Interviewer: The target is a peptidase M52/hydrogen uptake protein from Pseudonocardiaceae: MRPRVLVAGIGNIFLSDDGFGVEVIKELEGADLPPWVQIADYGIAGMHLAYDLMGGYDTTILLDATPHGRPPGTLSLIEADTEDLAAASIDAHGMQPDAVFRLLRLLGGDAGRVLLVGCEPACLDEGIGLSPEVAAAVPAAVRAVTELTWGTSPQLQTTEV

The starting design is a 63-residue minibinder: PNFIELSPEVLREIRAVIERIPDFGEFIRTFEELAALPLSLRAYQDLRDLFAEVAREKRRRAQ

Co-folded model of the target and the binder:
Amino acid sequence: MRPRVLVAGIGNIFLSDDGFGVEVIKELEGADLPPWVQIADYGIAGMHLAYDLMGGYDTTILLDATPHGRPPGTLSLIEADTEDLAAASIDAHGMQPDAVFRLLRLLGGDAGRVLLVGCEPACLDEGIGLSPEVAAAVPAAVRAVTELTWGTSPQLQTTEV
Amino acid sequence: PNFIELSPEVLREIRAVIERIPDFGEFIRTFEELAALPLSLRAYQDLRDLFAEVAREKRRRAQ
Repeated sequence: MRPRVLVAGIGNIFLSDDGFGVEVIKELEGADLPPWVQIADYGIAGMHLAYDLMGGYDTTILLDATPHGRPPGTLSLIEADTEDLAAASIDAHGMQPDAVFRLLRLLGGDAGRVLLVGCEPACLDEGIGLSPEVAAAVPAAVRAVTELTWGTSPQLQTTEV
Repeated sequence: PNFIELSPEVLREIRAVIERIPDFGEFIRTFEELAALPLSLRAYQDLRDLFAEVAREKRRRAQ
């Protein structure tokens, strides 16, 4: 049986680089993806993401802006521990992934393997549009996600400081 | 669960209201409040597209 994969773009497009995940999903609509892969633009609709995860995926790939003190536009690939995500309180901006996974657990679901493809933001102020640094990272993020869905290991920077 | 759909008529009414919001912070908070409703994914995306269109119009007029 082929694995079910969800690629979820998250973030608030009205907070500048927080629109990264949404922009990558937009570009993925034109990409050559396997037929068992679903892509979806959730934005800040965390309740809907939690309900869709109830459908059961073997792998969920999240696309999100991830402030970690690296140069803006830096891409990372992190395998997330969903128990740690659900237990953690991360209050950085908009939709909080921990809240989504808490809701999923309350509903009796399981996200499967969770991968985060993150981009270091330059700006999270009120505004529409990606900074030049983050916009320049979008093509590489599209390639990384495409490679992940075809079972290839993408070449992304690690999350070391 | 029953997700909320947004008809074209409701979207037009929302547009009329948000066009009159002068403060961009209040504009964004209004979006966030509406997006917290149990909207279908399509309704959420239509709502976000409407807000984005109005924001672009406001920015163009203010330049």

Where do they meet?

Designer: Mostly along target loops. The binder's second and third helices cover target Asn12 to Phe14, Asp41 to Ala45, and Glu126, while its N-terminal loop rests against His48 and Tyr51 on a target helix. All structures and outcomes here are computed, with nothing measured in an assay.

Interviewer: Does Phe24→Tyr/Glu32→Asp, in helix 2, make it a weaker binder?

Designer: Yes, it is predicted to be much weaker. Tyr24 keeps the contact with target Glu126 and adds Gly127, but Asp32 loses glutamate's hydrogen bond to target Asn12, probably for lack of reach. The start remains our baseline.

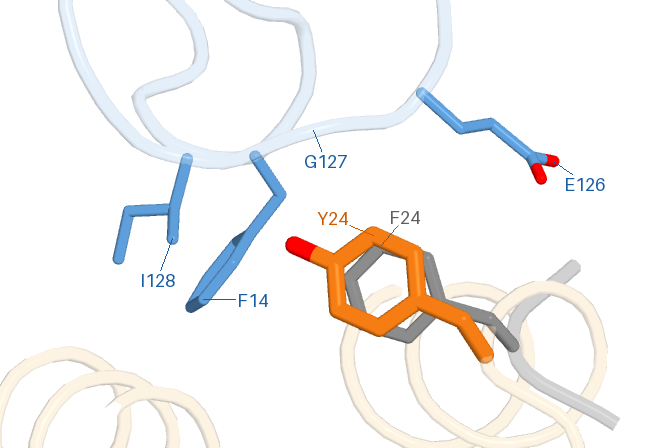
Phe24→Tyr, old side chain gray and new orange, with target Phe14, Glu126, Gly127 and Ile128 in blue. The close-ups each come from a single predicted structure, whose polar contacts are dashed; some don't hold up in repeat predictions, and the text doesn't count them.

Interviewer: After Glu32→Thr/Ala52→Tyr, does binding go down?

Designer: No, predicted binding stays about level. Thr32 also gives up the bond to target Asn12, while Tyr52, in helix 3, extends beyond target Phe14 to Ile13 and Ile128. Gain and loss may cancel, and neither mutation is kept.

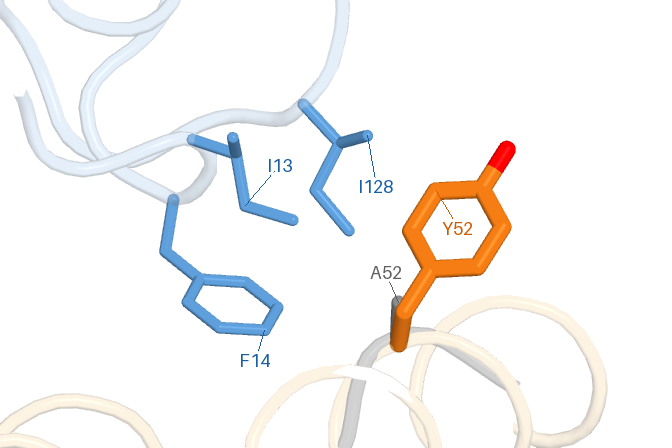
Ala52→Tyr with target Ile13, Phe14 and Ile128.

Interviewer: Phe24→Lys/Gly25→Glu would impair recognition of the target. True?

Designer: True, the prediction is poorer recognition. Lys24 only grazes target Glu126, where the ring used to rest, and Glu25 brings a negative charge near that same acid. Lost packing and repulsion could both contribute.

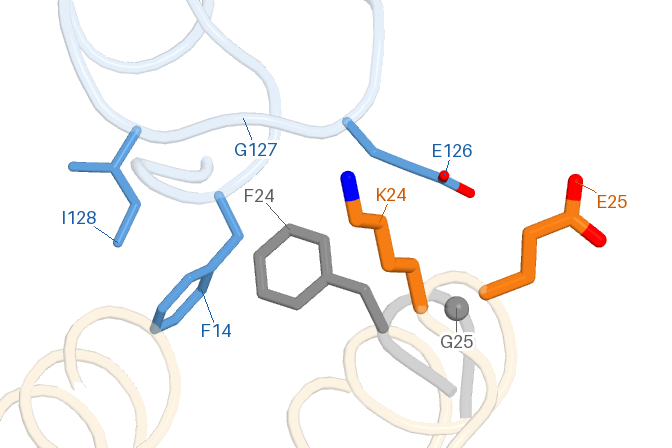
Phe24→Lys/Gly25→Glu with target Phe14 and Glu126 to Ile128.

Interviewer: Does Leu41→Phe, in helix 3, weaken the binder?

Designer: Yes, it is modelled as weaker. The ring keeps leucine's contacts with target Tyr42 and His48 and adds Ala45. However, binder Gln45 loses its hydrogen bond to the target's Asp41 backbone, and binder Tyr44 leaves target Gly43, suggesting that the bulk unsettles its neighbours.

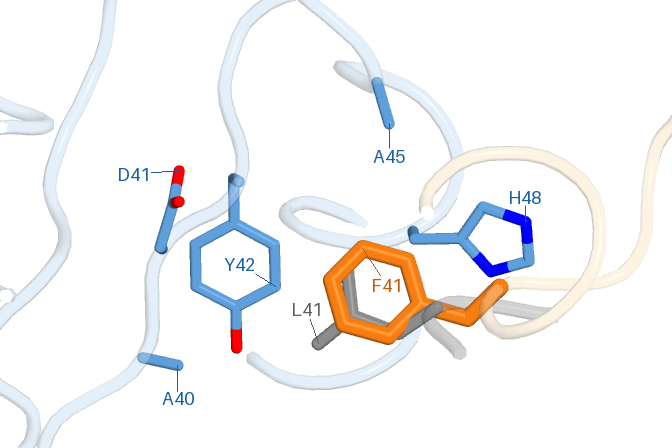
Leu41→Phe with target Asp41, Tyr42, Ala45 and His48.

Interviewer: With Phe3→Leu/Tyr44→Leu, does binding drop?

Designer: Yes, predicted binding drops sharply, and the mutant cannot be placed reliably. In the baseline, Phe3 lies against target His48 and Tyr51, while Tyr44 covers target Tyr42 to Ala45 and hydrogen-bonds to that loop's backbone. Leucine may be too small at either position.

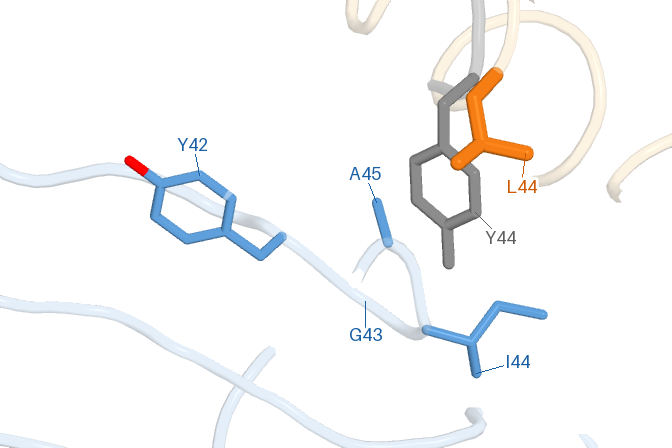
Tyr44→Leu with target Tyr42, Gly43, Ile44 and Ala45.

Interviewer: True or false: Phe3→His/Leu41→Ile would impair recognition.

Designer: True, recognition is expected to suffer. The more polar His3 loses target Tyr51 and hardly reaches His48. Ile41 still meets target His48, adding a backbone hydrogen bond, but loses Tyr42. Thinner packing on these aromatics is a plausible cause.

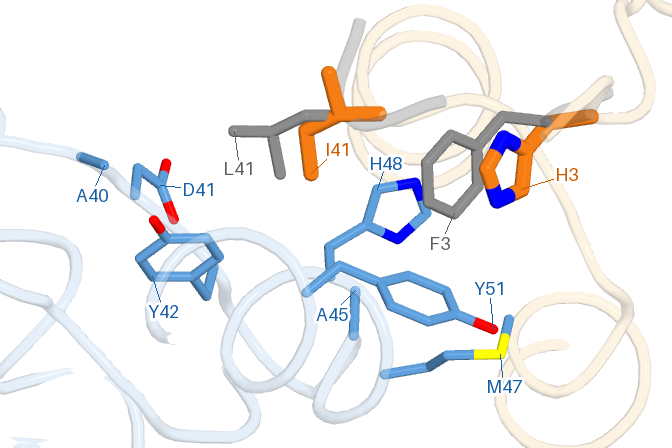
Phe3→His/Leu41→Ile with target Tyr42, His48 and Tyr51.

Interviewer: Does Glu32→Lys/Arg48→Lys make a weaker binder?

Designer: Yes, far weaker by prediction, with no dependable binding geometry. The first mutation reverses the charge of the residue that bonds to target Asn12. The second replaces an arginine that lies on target Ile13 and Phe14 and forms a salt bridge with Asp41. Lysine keeps that charge but lacks arginine's broad, flat tip. Either change could be responsible.

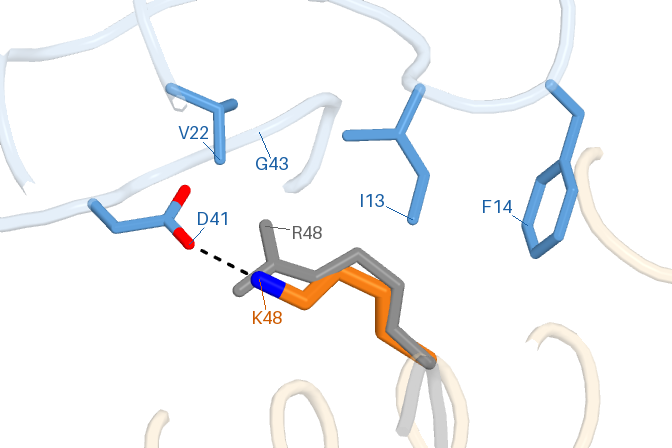
Arg48→Lys with target Ile13, Phe14 and Asp41.

Interviewer: After Tyr44→Val/Phe51→Arg, does binding fall?

Designer: Yes, computed binding falls steeply, and the mutant's placement is uncertain. Valine probably cannot cover the loop around target Ile44 as tyrosine does, and arginine puts a charge where a ring used to meet target Phe14.

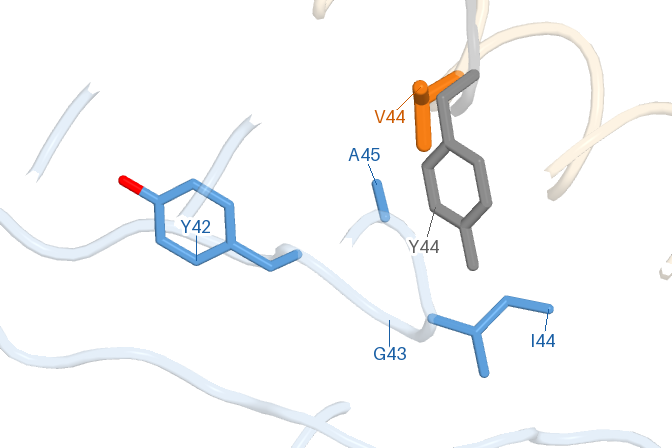
Tyr44→Val, overlaid on the baseline's pose, with target Tyr42 to Ala45.

Interviewer: Ile28→Arg/Phe51→Trp would harm recognition. Is that so?

Designer: It is, in the prediction. Arg28 keeps isoleucine's contacts with target Phe14 and Glu126, adding Leu15 and a salt bridge to Glu126. Trp51 stays on target Phe14, but binder Ala52 loses it. Two larger side chains may crowd that ring despite the added contacts.

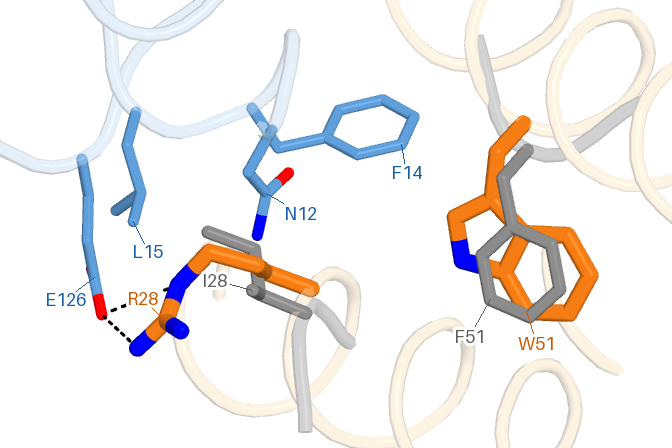
Ile28→Arg/Phe51→Trp with target Phe14, Leu15 and Glu126.

Interviewer: Does Gly25→His/Phe51→Ala weaken the binder?

Designer: No, it is predicted to be stronger, and this mutant becomes the baseline. His25 packs against target Glu126 and hydrogen-bonds to it, where glycine scarcely made contact. Ala51 still touches target Phe14, which gains binder Phe27 as a partner and loses binder Arg48. The benefit could come from the new bond, the repacking or both.

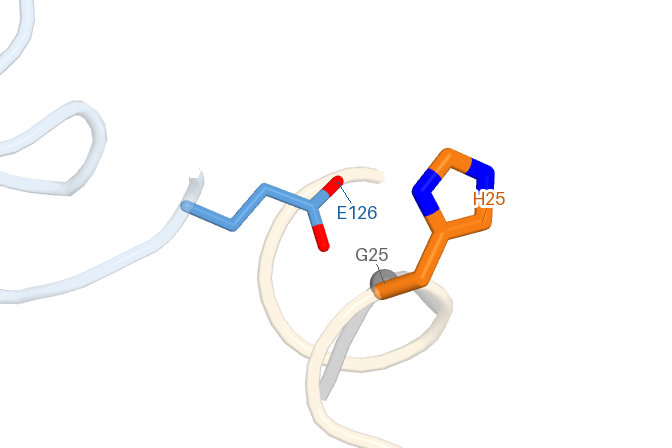
Gly25→His with target Glu126.

Interviewer: From there, does binding go down with Phe24→Tyr/Ala51→Ile?

Designer: Yes, modelled binding goes down a long way. Tyr24 adds hydrogen bonds to the target backbone at Phe14, Gly127 and Ile128, though burying a hydroxyl also costs its bonds to water. Ile51 stays on target Phe14, where binder Arg48 returns and binder Phe27 drops away, possibly undoing a useful arrangement.

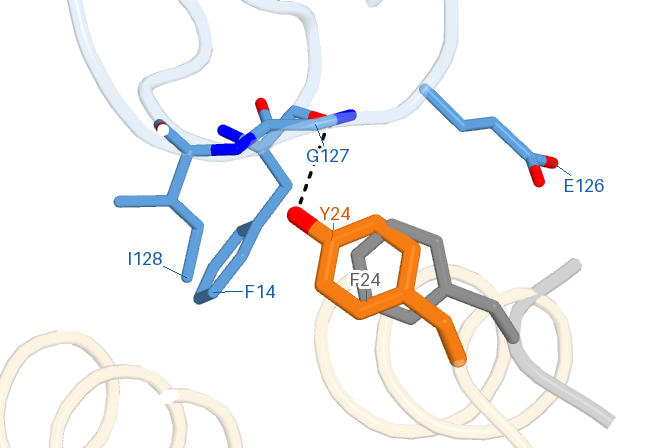
Phe24→Tyr with target Phe14 and Glu126 to Ile128.

Interviewer: Arg48→Ile/Arg59→Met would impair recognition. True?

Designer: True, severely so in the prediction, which yields no trustworthy complex. In the baseline, Arg48 pairs with target Asp41, and Arg59 hydrogen-bonds to the target's Ile128 backbone. Nonpolar side chains can do neither, so helix 3 presumably loses both attachments.

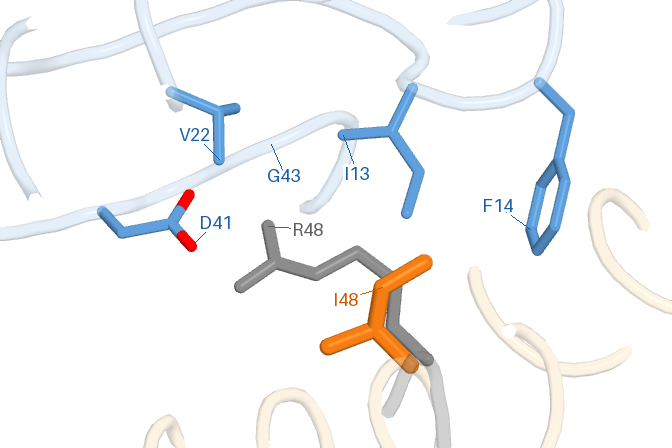
Arg48→Ile with target Ile13, Val22 and Asp41.

Interviewer: Is the binder weaker with Leu41→Asn/Gln45→Asn?

Designer: Yes, it is expected to be much weaker, and its position on the target is unresolved. Small, polar Asn41 seems a poor substitute for leucine against target Tyr42 and His48, and Asn45 may fall short of the target's Asp41 backbone.

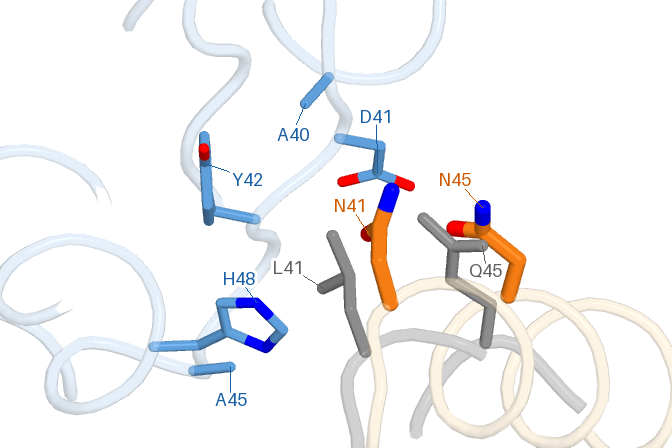
Leu41→Asn/Gln45→Asn with target Asp41, Tyr42 and His48.

Interviewer: After Tyr44→Lys, does binding decline?

Designer: Yes, predicted binding declines greatly, with no convincing placement. A flexible, charged chain probably cannot replace tyrosine's flat packing over target Gly43 to Ala45 and its bond to the Ile44 backbone.

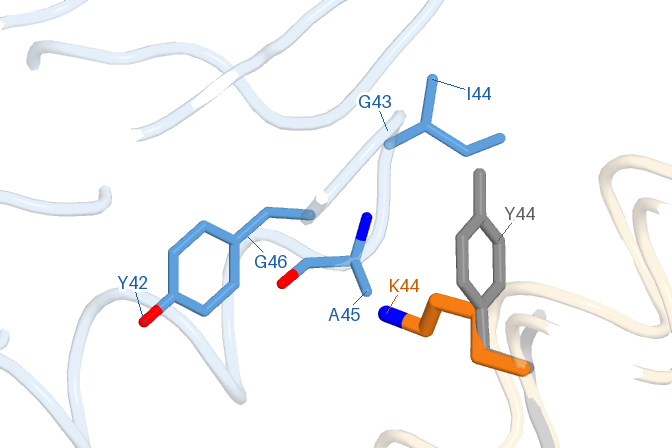
Tyr44→Lys, overlaid on the baseline's pose, with target Tyr42 to Gly46.

Interviewer: On this baseline, Leu41→Phe would impair recognition. True?

Designer: True, modelled recognition is far poorer. Phe41 retains target Tyr42 and His48, and binder Leu39 and Ala55 gain contacts. But Gln45 again loses its bond to target Asp41, while binder Tyr44 and Phe24 lose target Gly43 and Glu126, respectively. The ring appears to disturb the wider fit.

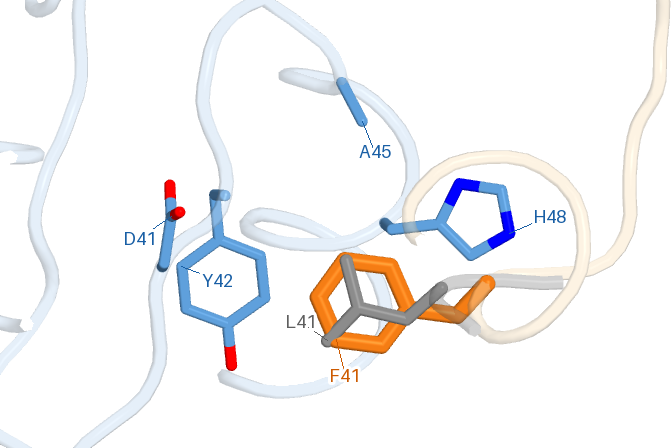
Leu41→Phe with target Asp41, Tyr42, Ala45 and His48.

Interviewer: Does Leu41→Phe/Gln45→His make a weaker binder?

Designer: No, a stronger one by prediction, and it is the new baseline. Phe41 keeps leucine's partners, and its backbone hydrogen-bonds to target His48. His45 rests on target Asp41 and preserves glutamine's bond to that backbone. Since the ring alone hurts, histidine seems to let it fit, though histidine alone is untested.

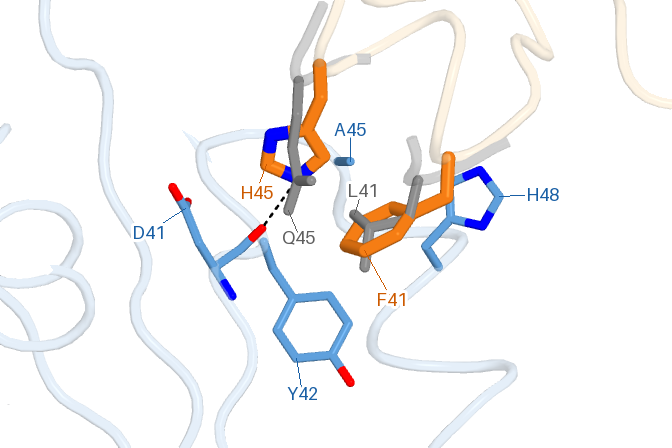
Leu41→Phe/Gln45→His with target Asp41, Tyr42 and His48.

Interviewer: With Ala35→Glu/Arg59→Met, does binding go down?

Designer: Yes, computed binding drops sharply. Glu35 puts a charge where alanine meets nonpolar target Ile44, and binder Phe31 loses that residue. Met59 touches target Ile128 without arginine's hydrogen bond. Either change could be costly.

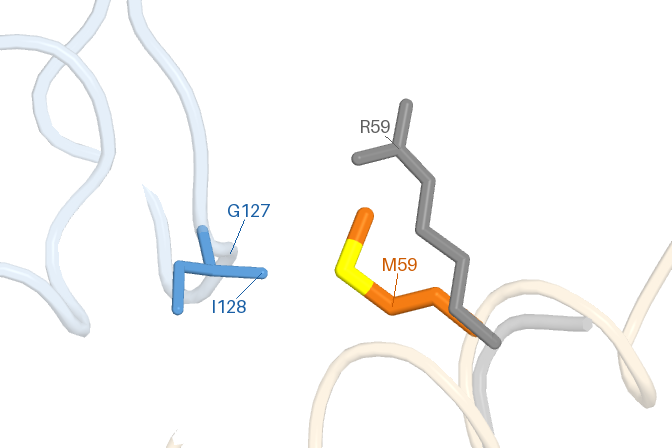
Arg59→Met with target Gly127 and Ile128.

Interviewer: Ile28→Val would impair recognition. True?

Designer: Not true; recognition is predicted to improve, and Val28 joins the baseline. It keeps target Phe14 and Glu126, while binder Ala55 gains target Ile128. The shorter side chain may allow closer seating, but the contacts explain little.

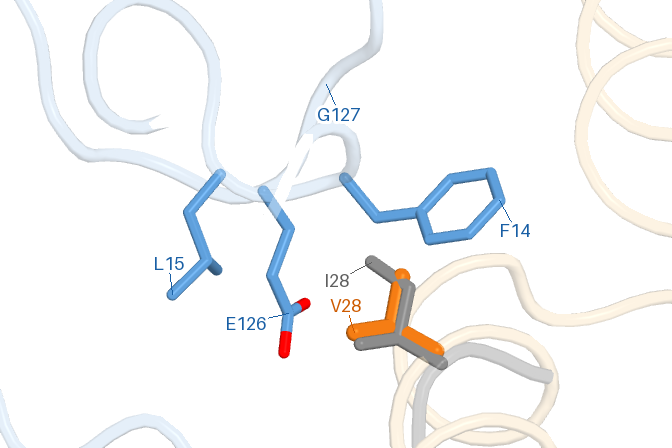
Ile28→Val with target Phe14, Leu15, Glu126 and Gly127.

Interviewer: Does Glu32→Ser/Arg59→Tyr weaken the binder?

Designer: Yes, it is modelled as weaker. Ser32 loses glutamate's hydrogen bonds to target Asn12 and His93, and Tyr59 gives up the Ile128 bond without finding a lasting partner. Extra packing by binder Phe24 apparently does not compensate.

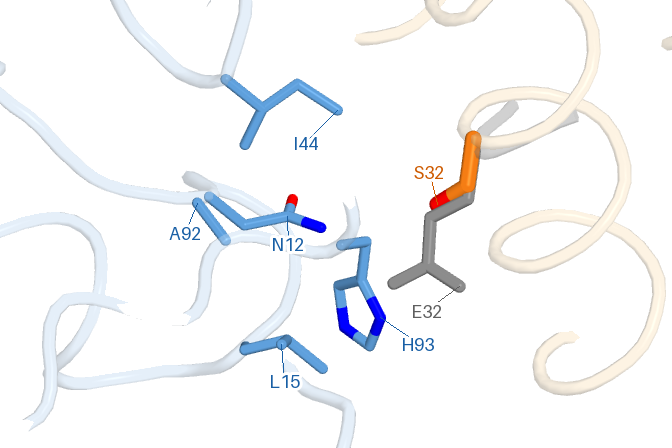
Glu32→Ser with target Asn12, Ile44 and His93.

Interviewer: Which design is best overall?

Designer: The one carrying Gly25→His/Ile28→Val/Leu41→Phe/Gln45→His/Phe51→Ala, predicted to bind far better than the start, with a confidently modelled interface: PNFIELSPEVLREIRAVIERIPDFHEFVRTFEELAALPLSFRAYHDLRDLAAEVAREKRRRAQ

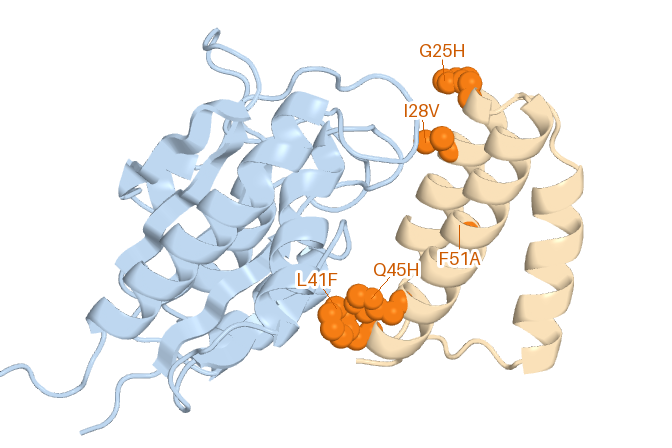
The final complex, target pale blue and binder pale orange, with side chains that differ from the start as orange spheres.

Interviewer: What does this target want from a binder?

Designer: The predictions favor tyrosine at binder position 44, over the target's Gly43 to Ala45 loop, and phenylalanine at 41 when histidine accompanies it at 45. Around target Phe14, they favor compact Val28 and Ala51 beside the binder's Phe27 and Phe31 rings. Paired mutations also support keeping binder Phe3 and Phe24, along with the polar links: His25 to target Glu126, Glu32 to target Asn12 and His93, Arg48 to target Asp41, and Arg59 to the target's Ile128 backbone.

They argue against losing the ring at binder position 44, enlarging 28 and 51, or placing acids beside target Glu126 or Ile44, though most of that evidence comes from mutations made together.